Researcher: The target is the iron donor protein CyaY from Candidatus Lambdaproteobacteria.

Target sequence: MFAAGLIQDYFLRLDKRIYPASGLVAKAKIRGIPLEPADFVRLTKEVYDRIFDAFEDYDPDLVEAFESSDNVRITFSSGTVFVINRQRPLSQLWLATKKQGLHFNYDPDQDLWVADKTGEEFFKVLAREITQTLGQPFNF

Starting minibinder: PTPEELHNQVVRRVVKHLEAYSPDFVRRLEEIAAHFMRTGSLSEEQVRALERMYEDVRKEQRARRAARRFLGGGAQ

Folding the sequences together gives this model.
């Protein structure tokens, strides 16, 4: 039960009209915009390719990504597994780690995938989770 | 990894680093990939071939990583 979107909605409502504490804004912006199937596949392929490119320089016994159907499975030497999944009917990417499961919508203005509950960017979340699992810095 | 995962991993790495693999290796992989795309399945013989190819792909990945670490360490 990890529902972080309420805090972002709170800040969106309050920050501009009464209290000019403008530096504290963190926002969930995009709620599920349908994508044409070909656009969804193209955009999510860019995400998948970036993931595979990032692991190219790692020892495959330490961490390795695999793709099948609509899934990417990231396996770690510890036995931990992360899953990224295309949810085609929803035009979403889903991420399941040991700590959390998040659903990401595409934000065309930023060209980013953002969590529908928290507003966090997909690669920021994934890099943090990988870093914690590897015990060493990981960036995309 | 599943047979599909194995197939996809080998194809992805070979296509990206095509020059690292012999023409015979690439031709055999293309035959396996064409069969998989046409039928949605892989025979036991094809899976065994992919397993051997995957080990070569992993060896190439480690060699590439070792070469990068050598050059990076030497460059200071």
């Amino acid at each position: 039960m990890f529902a972080a979107g309420l805090i972002q909605d709170y800040f969106l409502r309050l920050d501009k009209r009464i209290y000019p504490a403008s530096g504290l804004v963190a926002k969930a912006k995009i709620r599920g915009i349908p994508l044409e199937p070909a656009d969804f596949v193209r955009l999510t392929k860019e995400v998948y390719d970036r993931i595979f490119d990032a692991f190219e320089d790692y020892d495959p016994d330490l961490v390795e990504a695999f793709e099948s159907s609509d899934n990417v499975r990231i396996t770690f030497s510890s036995g931990t597994v992360f899953v990224i999944n295309r949810q085609r009917p929803l035009s979403q990417l889903w991420l399941a780690t040991k700590k959390q499961g998040l659903h990401f919508n595409y934000d065309p203005d930023q060209d980013l995938w953002v969590a529908d509950k928290t507003g966090e960017e997909f690669f920021k979340v994934l890099a943090r989770e990988i870093t914690q699992t590897l015990g060493q810095p990981f960036n995309f | 990894p599943t047979p599909e995962e194995l197939h996809n991993q080998v194809v992805r790495r070979v296509v990206k680093h095509l020059e690292a693999y012999s023409p015979d290796f690439v031709r055999r992989l293309e035959e396996i990939a064409a069969h998989f795309m046409r039928t949605g399945s892989l025979s036991e013989e094809q899976v065994r071939a992919l397993e051997r190819m995957y080990e070569d792909v992993r060896k190439e990945q480690r060699a590439r990583r070792a070469a990068r670490r050598f050059l990076g360490g030497g460059a200071q």

Modeller: All structures and outcomes here are computed, so the verdicts reflect predicted interfaces rather than measured affinities.

Researcher: What does R13I do in the binder's first helix?

Modeller: The mutant ranks far lower than the starting design. Binder Arg13 only grazes target Glu56, yet with isoleucine no reliable pose emerges. Such a faint contact hardly explains the drop, though losing a positive charge near an acidic residue may contribute.

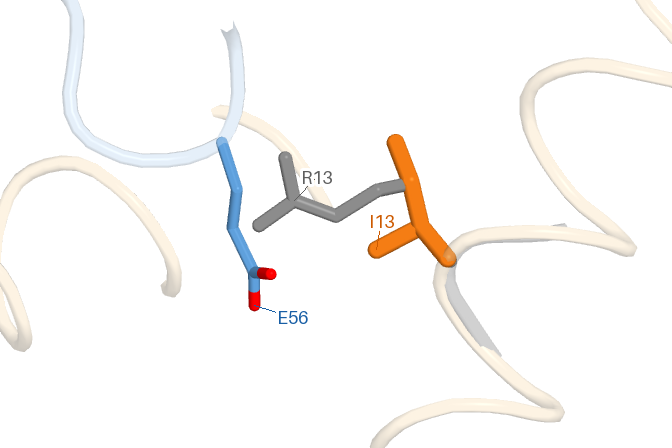
Close-up of R13I near target Glu56, with the old side chain gray, the new one orange and target residues blue. Here and below, any dashes link polar atoms that lie close in one sampled model; a bond that most other predictions lack is treated as absent in the text.

Researcher: And E5K, in the same helix?

Modeller: Predicted affinity falls. Binder Glu5 rests against target Phe66 and forms a salt bridge with target Arg73. Lysine keeps the Phe66 contact and reaches target Ser68, but puts a positive charge beside Arg73, probably turning attraction into repulsion. Binder Glu4 also loses its hydrogen bond to the backbone of target Ser69.

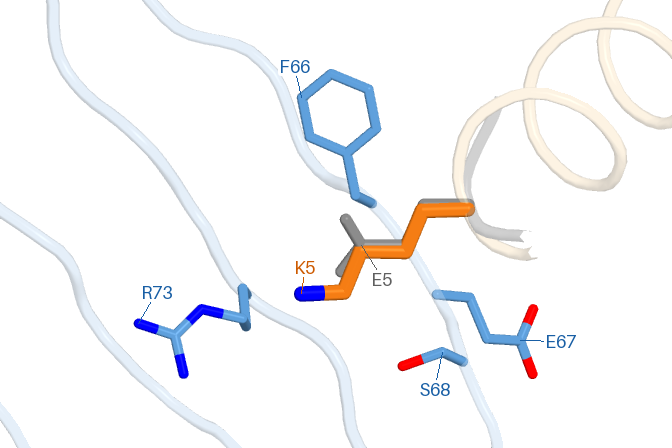
E5K with target Phe66, Glu67, Ser68 and Arg73.

Researcher: How does R12P fare?

Modeller: It is strongly disfavored by the calculation. Binder Arg12 pairs with target Asp49 and Glu67 while lying against target Phe52, and the proline mutant has no dependable pose. Proline cannot form those salt bridges and lacks the backbone NH a helix needs, so it may damage both interface and fold.

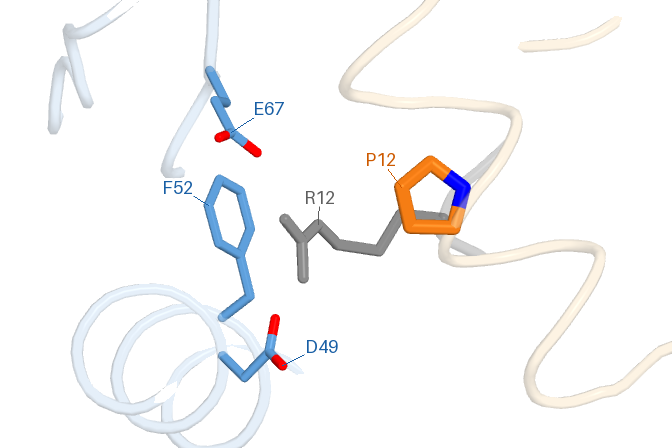
R12P with target Asp49, Phe52 and Glu67.

Researcher: What about S41T, in a binder loop?

Modeller: It ranks higher and becomes the incumbent. Neither serine nor threonine makes lasting contact with the target, so the interface does not explain the gain. The extra methyl group might influence the loop's shape, but that is conjecture.

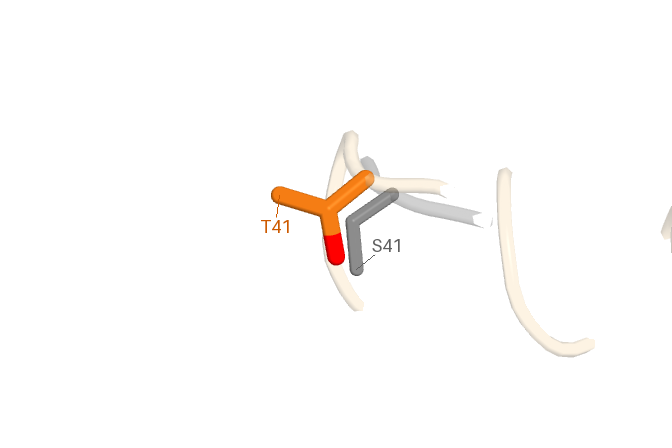
S41T, with no target residue near enough to draw.

Researcher: With Thr41 carried forward, what does R62E do in the binder's third helix?

Modeller: This replacement is expected to hurt. In the incumbent, binder Arg62 leans on target Pro60, whereas glutamate finds no stable partner. Binder Arg58 also loses its salt bridge to target Glu64. Pro60 lies between target Asp59 and Asp61, a stretch that plausibly repels another carboxylate.

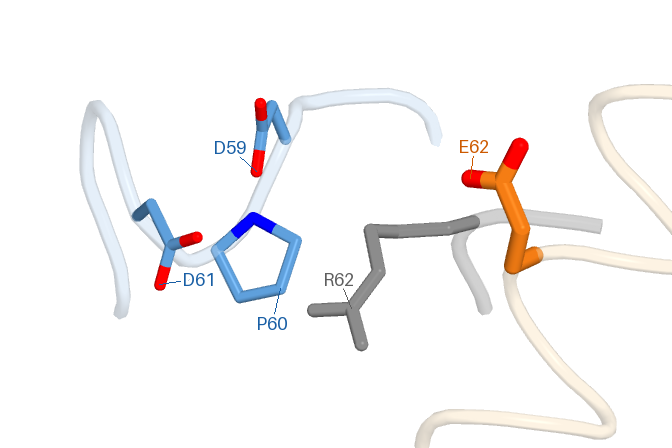
R62E with target Asp59, Pro60 and Asp61.

Researcher: Suppose the binder takes R12L.

Modeller: The mutant is inferior by the score. Leucine preserves the packing of binder Arg12 against target Phe52 but gives up the salt bridge to target Glu67. Covering the aromatic ring seems to be only part of this position's job.

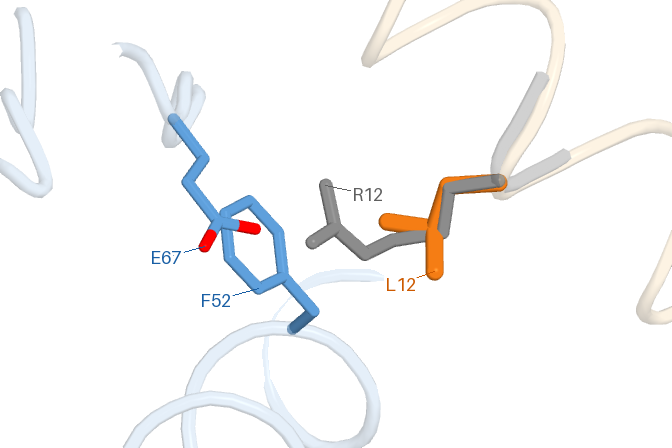
R12L with target Phe52 and Glu67.

Researcher: What happens with E4Y and R58P together?

Modeller: The pair ranks far lower, with no trustworthy pose. In the incumbent, binder Glu4 touches target Ser68 and hydrogen-bonds to the Ser69 backbone, while binder Arg58 contacts target Pro60 and pairs with Asp61 and Glu64. Proline inside the third helix is a natural suspect, but the effects of the replacements cannot be separated.

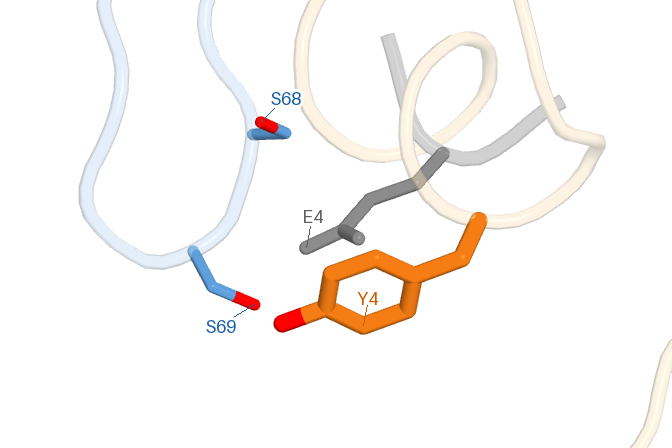
E4Y with target Ser68 and Ser69.

Researcher: And R62Y?

Modeller: Predicted affinity rises, making this the incumbent. Where binder Arg62 meets only target Pro60, tyrosine lies against both Asp59 and Pro60 and hydrogen-bonds to Asp59 and Asp61. A broad ring with a polar tip seems well suited to a proline flanked by acids. Binder Arg65 also gains contact with target Asp59.

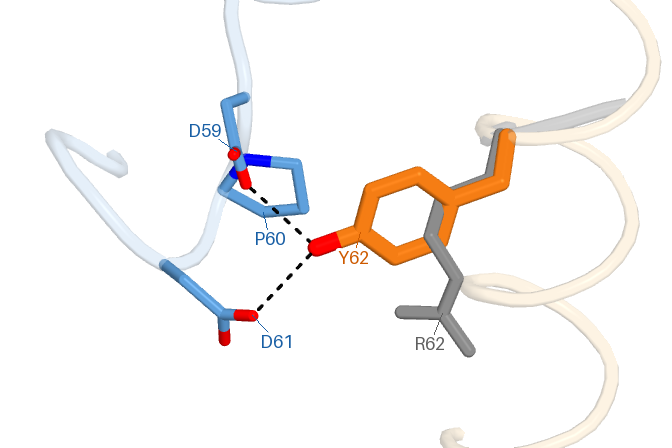
R62Y with target Asp59, Pro60 and Asp61.

Researcher: On the design with Thr41 and Tyr62, how do R12Q and K16R do together?

Modeller: The calculation disfavors them heavily. Binder Gln12 still touches target Phe52, but the arginine's salt bridges to target Asp49 and Glu67 give way to a hydrogen bond with Glu67. At binder position 16, lysine pairs with target Asp53 and Glu56, whereas arginine pairs with Asp49 and Asp53. Lost charge at 12 and the departure from Glu56 could each matter.

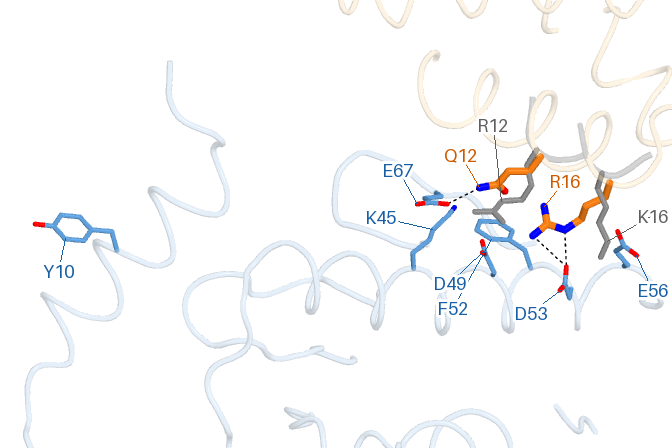
R12Q and K16R with target Asp49, Phe52, Asp53, Glu56 and Glu67.

Researcher: What comes of Q61E in the third helix?

Modeller: Predicted affinity falls sharply. Binder Gln61 hydrogen-bonds to the backbone of target Glu56 and Tyr58 and rests on Pro60. Glutamate has a similar shape but cannot donate hydrogen bonds to backbone carbonyls, and it brings negative charge close to Glu56. Both likely contribute as the binder shifts and its Arg13 and His17 stop packing against target Glu56.

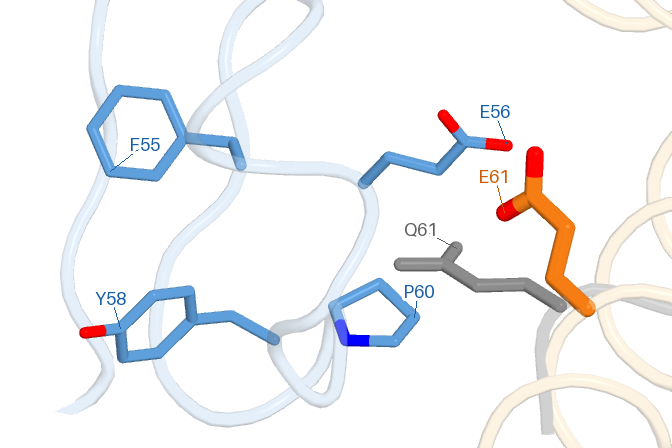
Q61E with target Phe55, Glu56, Tyr58 and Pro60.

Researcher: How about R13N?

Modeller: It ranks lower. In this incumbent, binder Arg13 lies against target Glu56 and forms a salt bridge with it, while asparagine holds no consistent contact. Binder Arg64 picks up a bridge to Glu56, apparently without making up the loss. Together with the isoleucine result, this suggests position 13 benefits from a long, positive side chain.

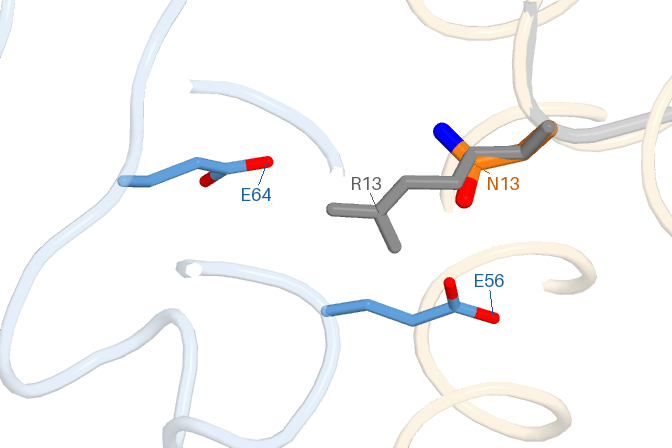
R13N with target Glu56 and Glu64.

Researcher: What if R12K is combined with Y62F?

Modeller: That mutant is inferior by the score. Binder Lys12 keeps the arginine's contacts with target Asp49, Glu67 and Phe52, but sits near the like charge of target Lys45. Binder Phe62, lacking the hydroxyl, loses the tyrosine's hydrogen bonds and packing around target Asp59, Pro60 and Asp61. The pose moves too, and either replacement could be responsible.

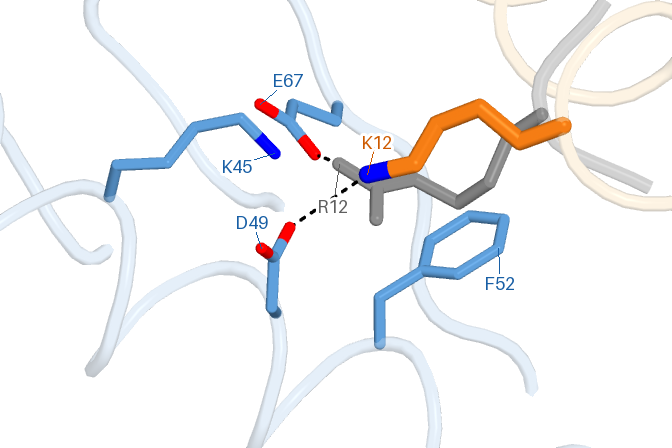
R12K with target Lys45, Asp49, Phe52 and Glu67.

Researcher: What does N8L do in the first helix?

Modeller: It is expected to hurt considerably. Binder Asn8 hydrogen-bonds to the backbone of target Glu67, which lies in a strand. Leucine touches target Glu67 and Leu14 but cannot make that bond. New packing also appears against target Tyr10 and Phe11, so added nonpolar contact seems a poor substitute for a well-placed amide.

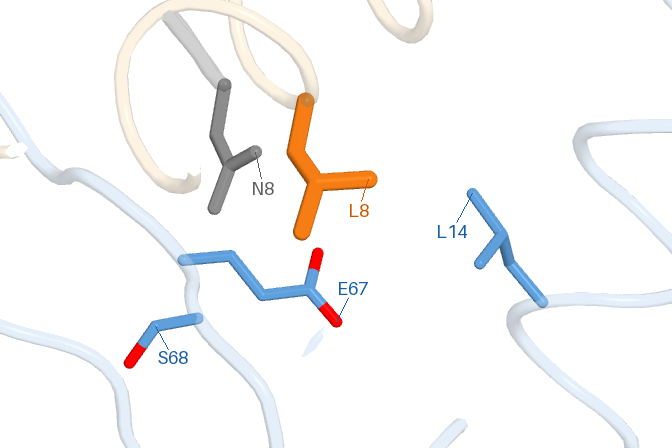
N8L with target Leu14, Glu67 and Ser68.

Researcher: And R58W?

Modeller: The mutant ranks far below the incumbent. Tryptophan still meets target Pro60, as binder Arg58 does, but loses the salt bridge to target Asp61. Binder Gln61 and Tyr62 also come away from Pro60. The charge probably matters, and the bulky ring may disturb its neighbours.

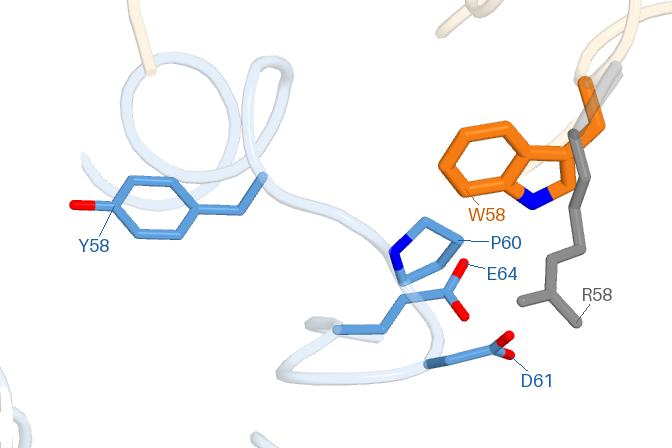
R58W with target Tyr58, Pro60, Asp61 and Glu64.

Researcher: How do Q61K and R65V fare together in the third helix?

Modeller: The calculation favors the pair, and the mutant becomes the incumbent. Binder Lys61 trades the glutamine's hydrogen bonds to the backbone of target Glu56 and Tyr58 for one to the Phe55 backbone, and packs against Glu56 and Pro60. Binder Val65 stays against target Asp57 and Tyr58, giving up the arginine's bond to the Asp57 backbone and its contact with Asp59. A positive donor at 61 plausibly suits this acidic patch, given the glutamate result, but neither replacement can be credited alone.

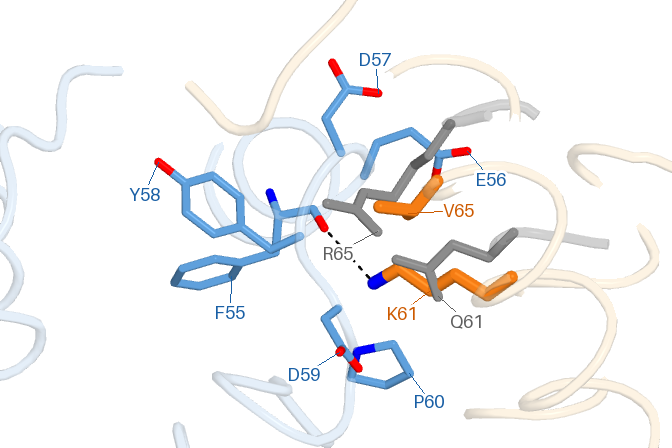
Q61K and R65V with target Phe55, Glu56, Asp57, Tyr58 and Pro60.

Researcher: With Lys61 and Val65 added, what does G74R do near the binder's C-terminus?

Modeller: Predicted affinity is essentially unchanged, so the incumbent stays. Neither glycine nor arginine at this loop position settles against the target. Extra positive charge seems to offer little without a partner.

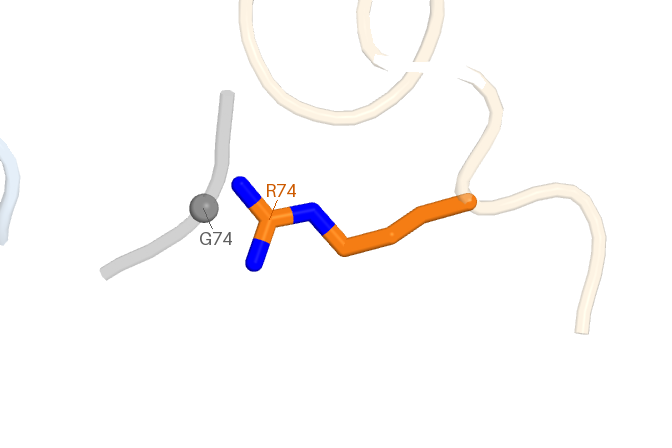
G74R, with no target residue near enough to draw.

Researcher: And V65I?

Modeller: It ranks about level and is not carried forward. Isoleucine at binder position 65 touches target Asp57 and Tyr58 just as valine does. The spot appears to accept either branched side chain, with no evident benefit from the extra carbon.

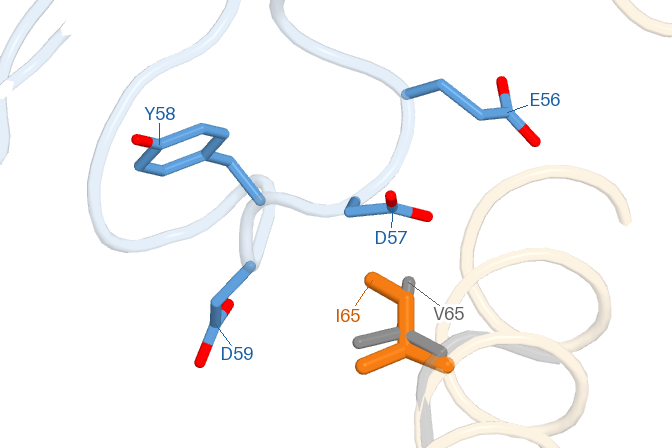
V65I with target Glu56, Asp57, Tyr58 and Asp59.

Researcher: What about E4L with R58M?

Modeller: The combination is far inferior by the score. Binder Leu4 touches target Ser68 and Ser69 but loses the glutamate's hydrogen bonds to Ser69. Binder Met58 remains on target Pro60 without the arginine's salt bridges to Asp61 and Glu64. The pose shifts, and binder Tyr54 stops packing against target Glu64. Both replacements remove polar contacts, so the blame cannot be apportioned.

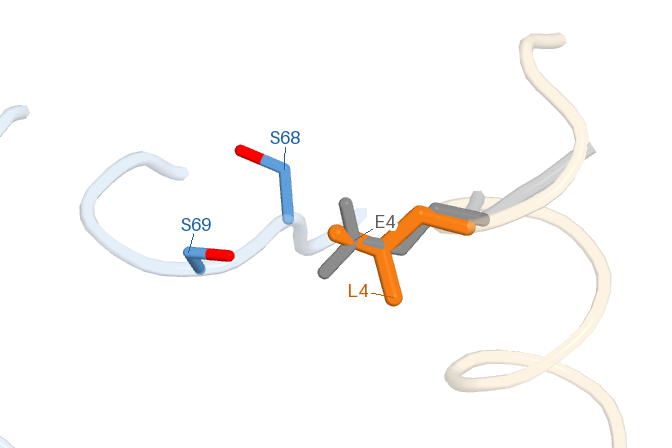
E4L with target Ser68 and Ser69.

Researcher: How does Q9K fare in the first helix?

Modeller: The calculation disfavors it. Binder Gln9 hydrogen-bonds to target Glu64 and the Ala65 backbone, and rests on Phe66. Lysine keeps the Ala65 and Phe66 contacts and forms a salt bridge with Glu64, while binder Tyr62 loses its packing on target Asp59. The local contacts do not clearly explain the decline, and an added salt bridge is no guarantee of a higher rank.

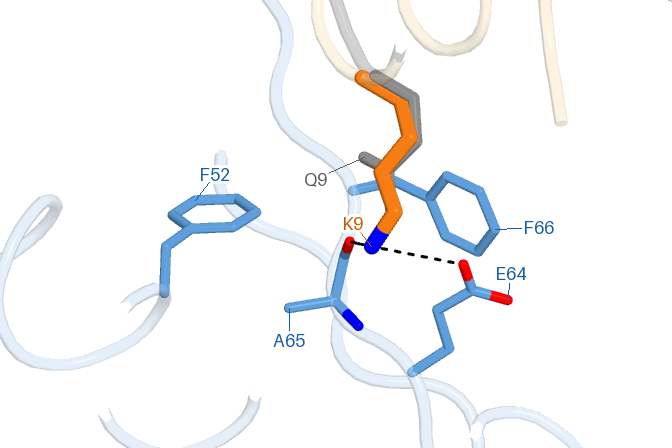
Q9K with target Phe52, Glu64, Ala65 and Phe66.

Researcher: Which design is best overall?

Modeller: The one carrying S41T, Q61K, R62Y and R65V. It ranks far higher than the start, and its interface is predicted with confidence.

Final sequence: PTPEELHNQVVRRVVKHLEAYSPDFVRRLEEIAAHFMRTGTLSEEQVRALERMYEDVRKEKYARVAARRFLGGGAQ

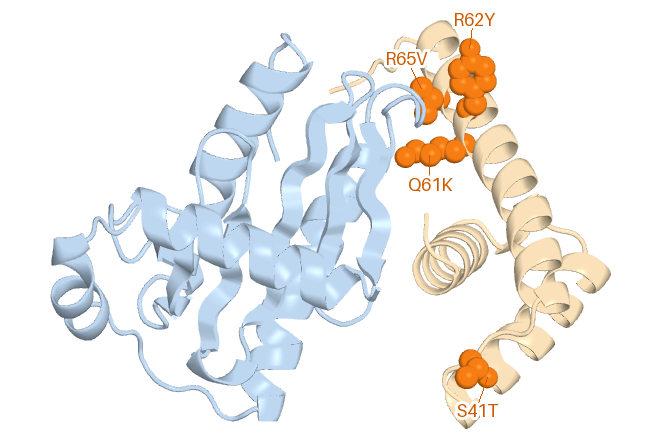
The whole final complex, with the target pale blue, the binder pale orange and side chains that differ from the start as orange spheres.

Researcher: What does this target want from a binder?

Modeller: The predictions favor positive side chains placed against its acidic helix and loop. Binder Arg12 bridges target Asp49 and Glu67 while covering Phe52. Binder Arg13 and Lys16 engage target Glu56, and binder Arg58 pairs with target Asp61 and Glu64. Binder Arg68 reaches target Asp57, though it is never varied.

Along the target's strand and the adjoining loop, the favored pattern differs. It has neutral amides at binder positions 8 and 9 to bond with the backbone, and binder Glu5 opposite target Arg73. Binder Glu4 bonds to target Ser69, but changes only in paired replacements.

Around target Asp57 to Pro60, the calculation favors binder Tyr62, although the final model retains only its packing on Asp59. It also favors Lys61 together with a branched nonpolar residue at 65. Thr41 is preferred for reasons the contacts leave open.

The predictions argue against acids at binder positions 61 and 62, lysine at 5 or 9, proline within the contacting helices, and nonpolar side chains in place of those that supply key salt bridges or backbone hydrogen bonds.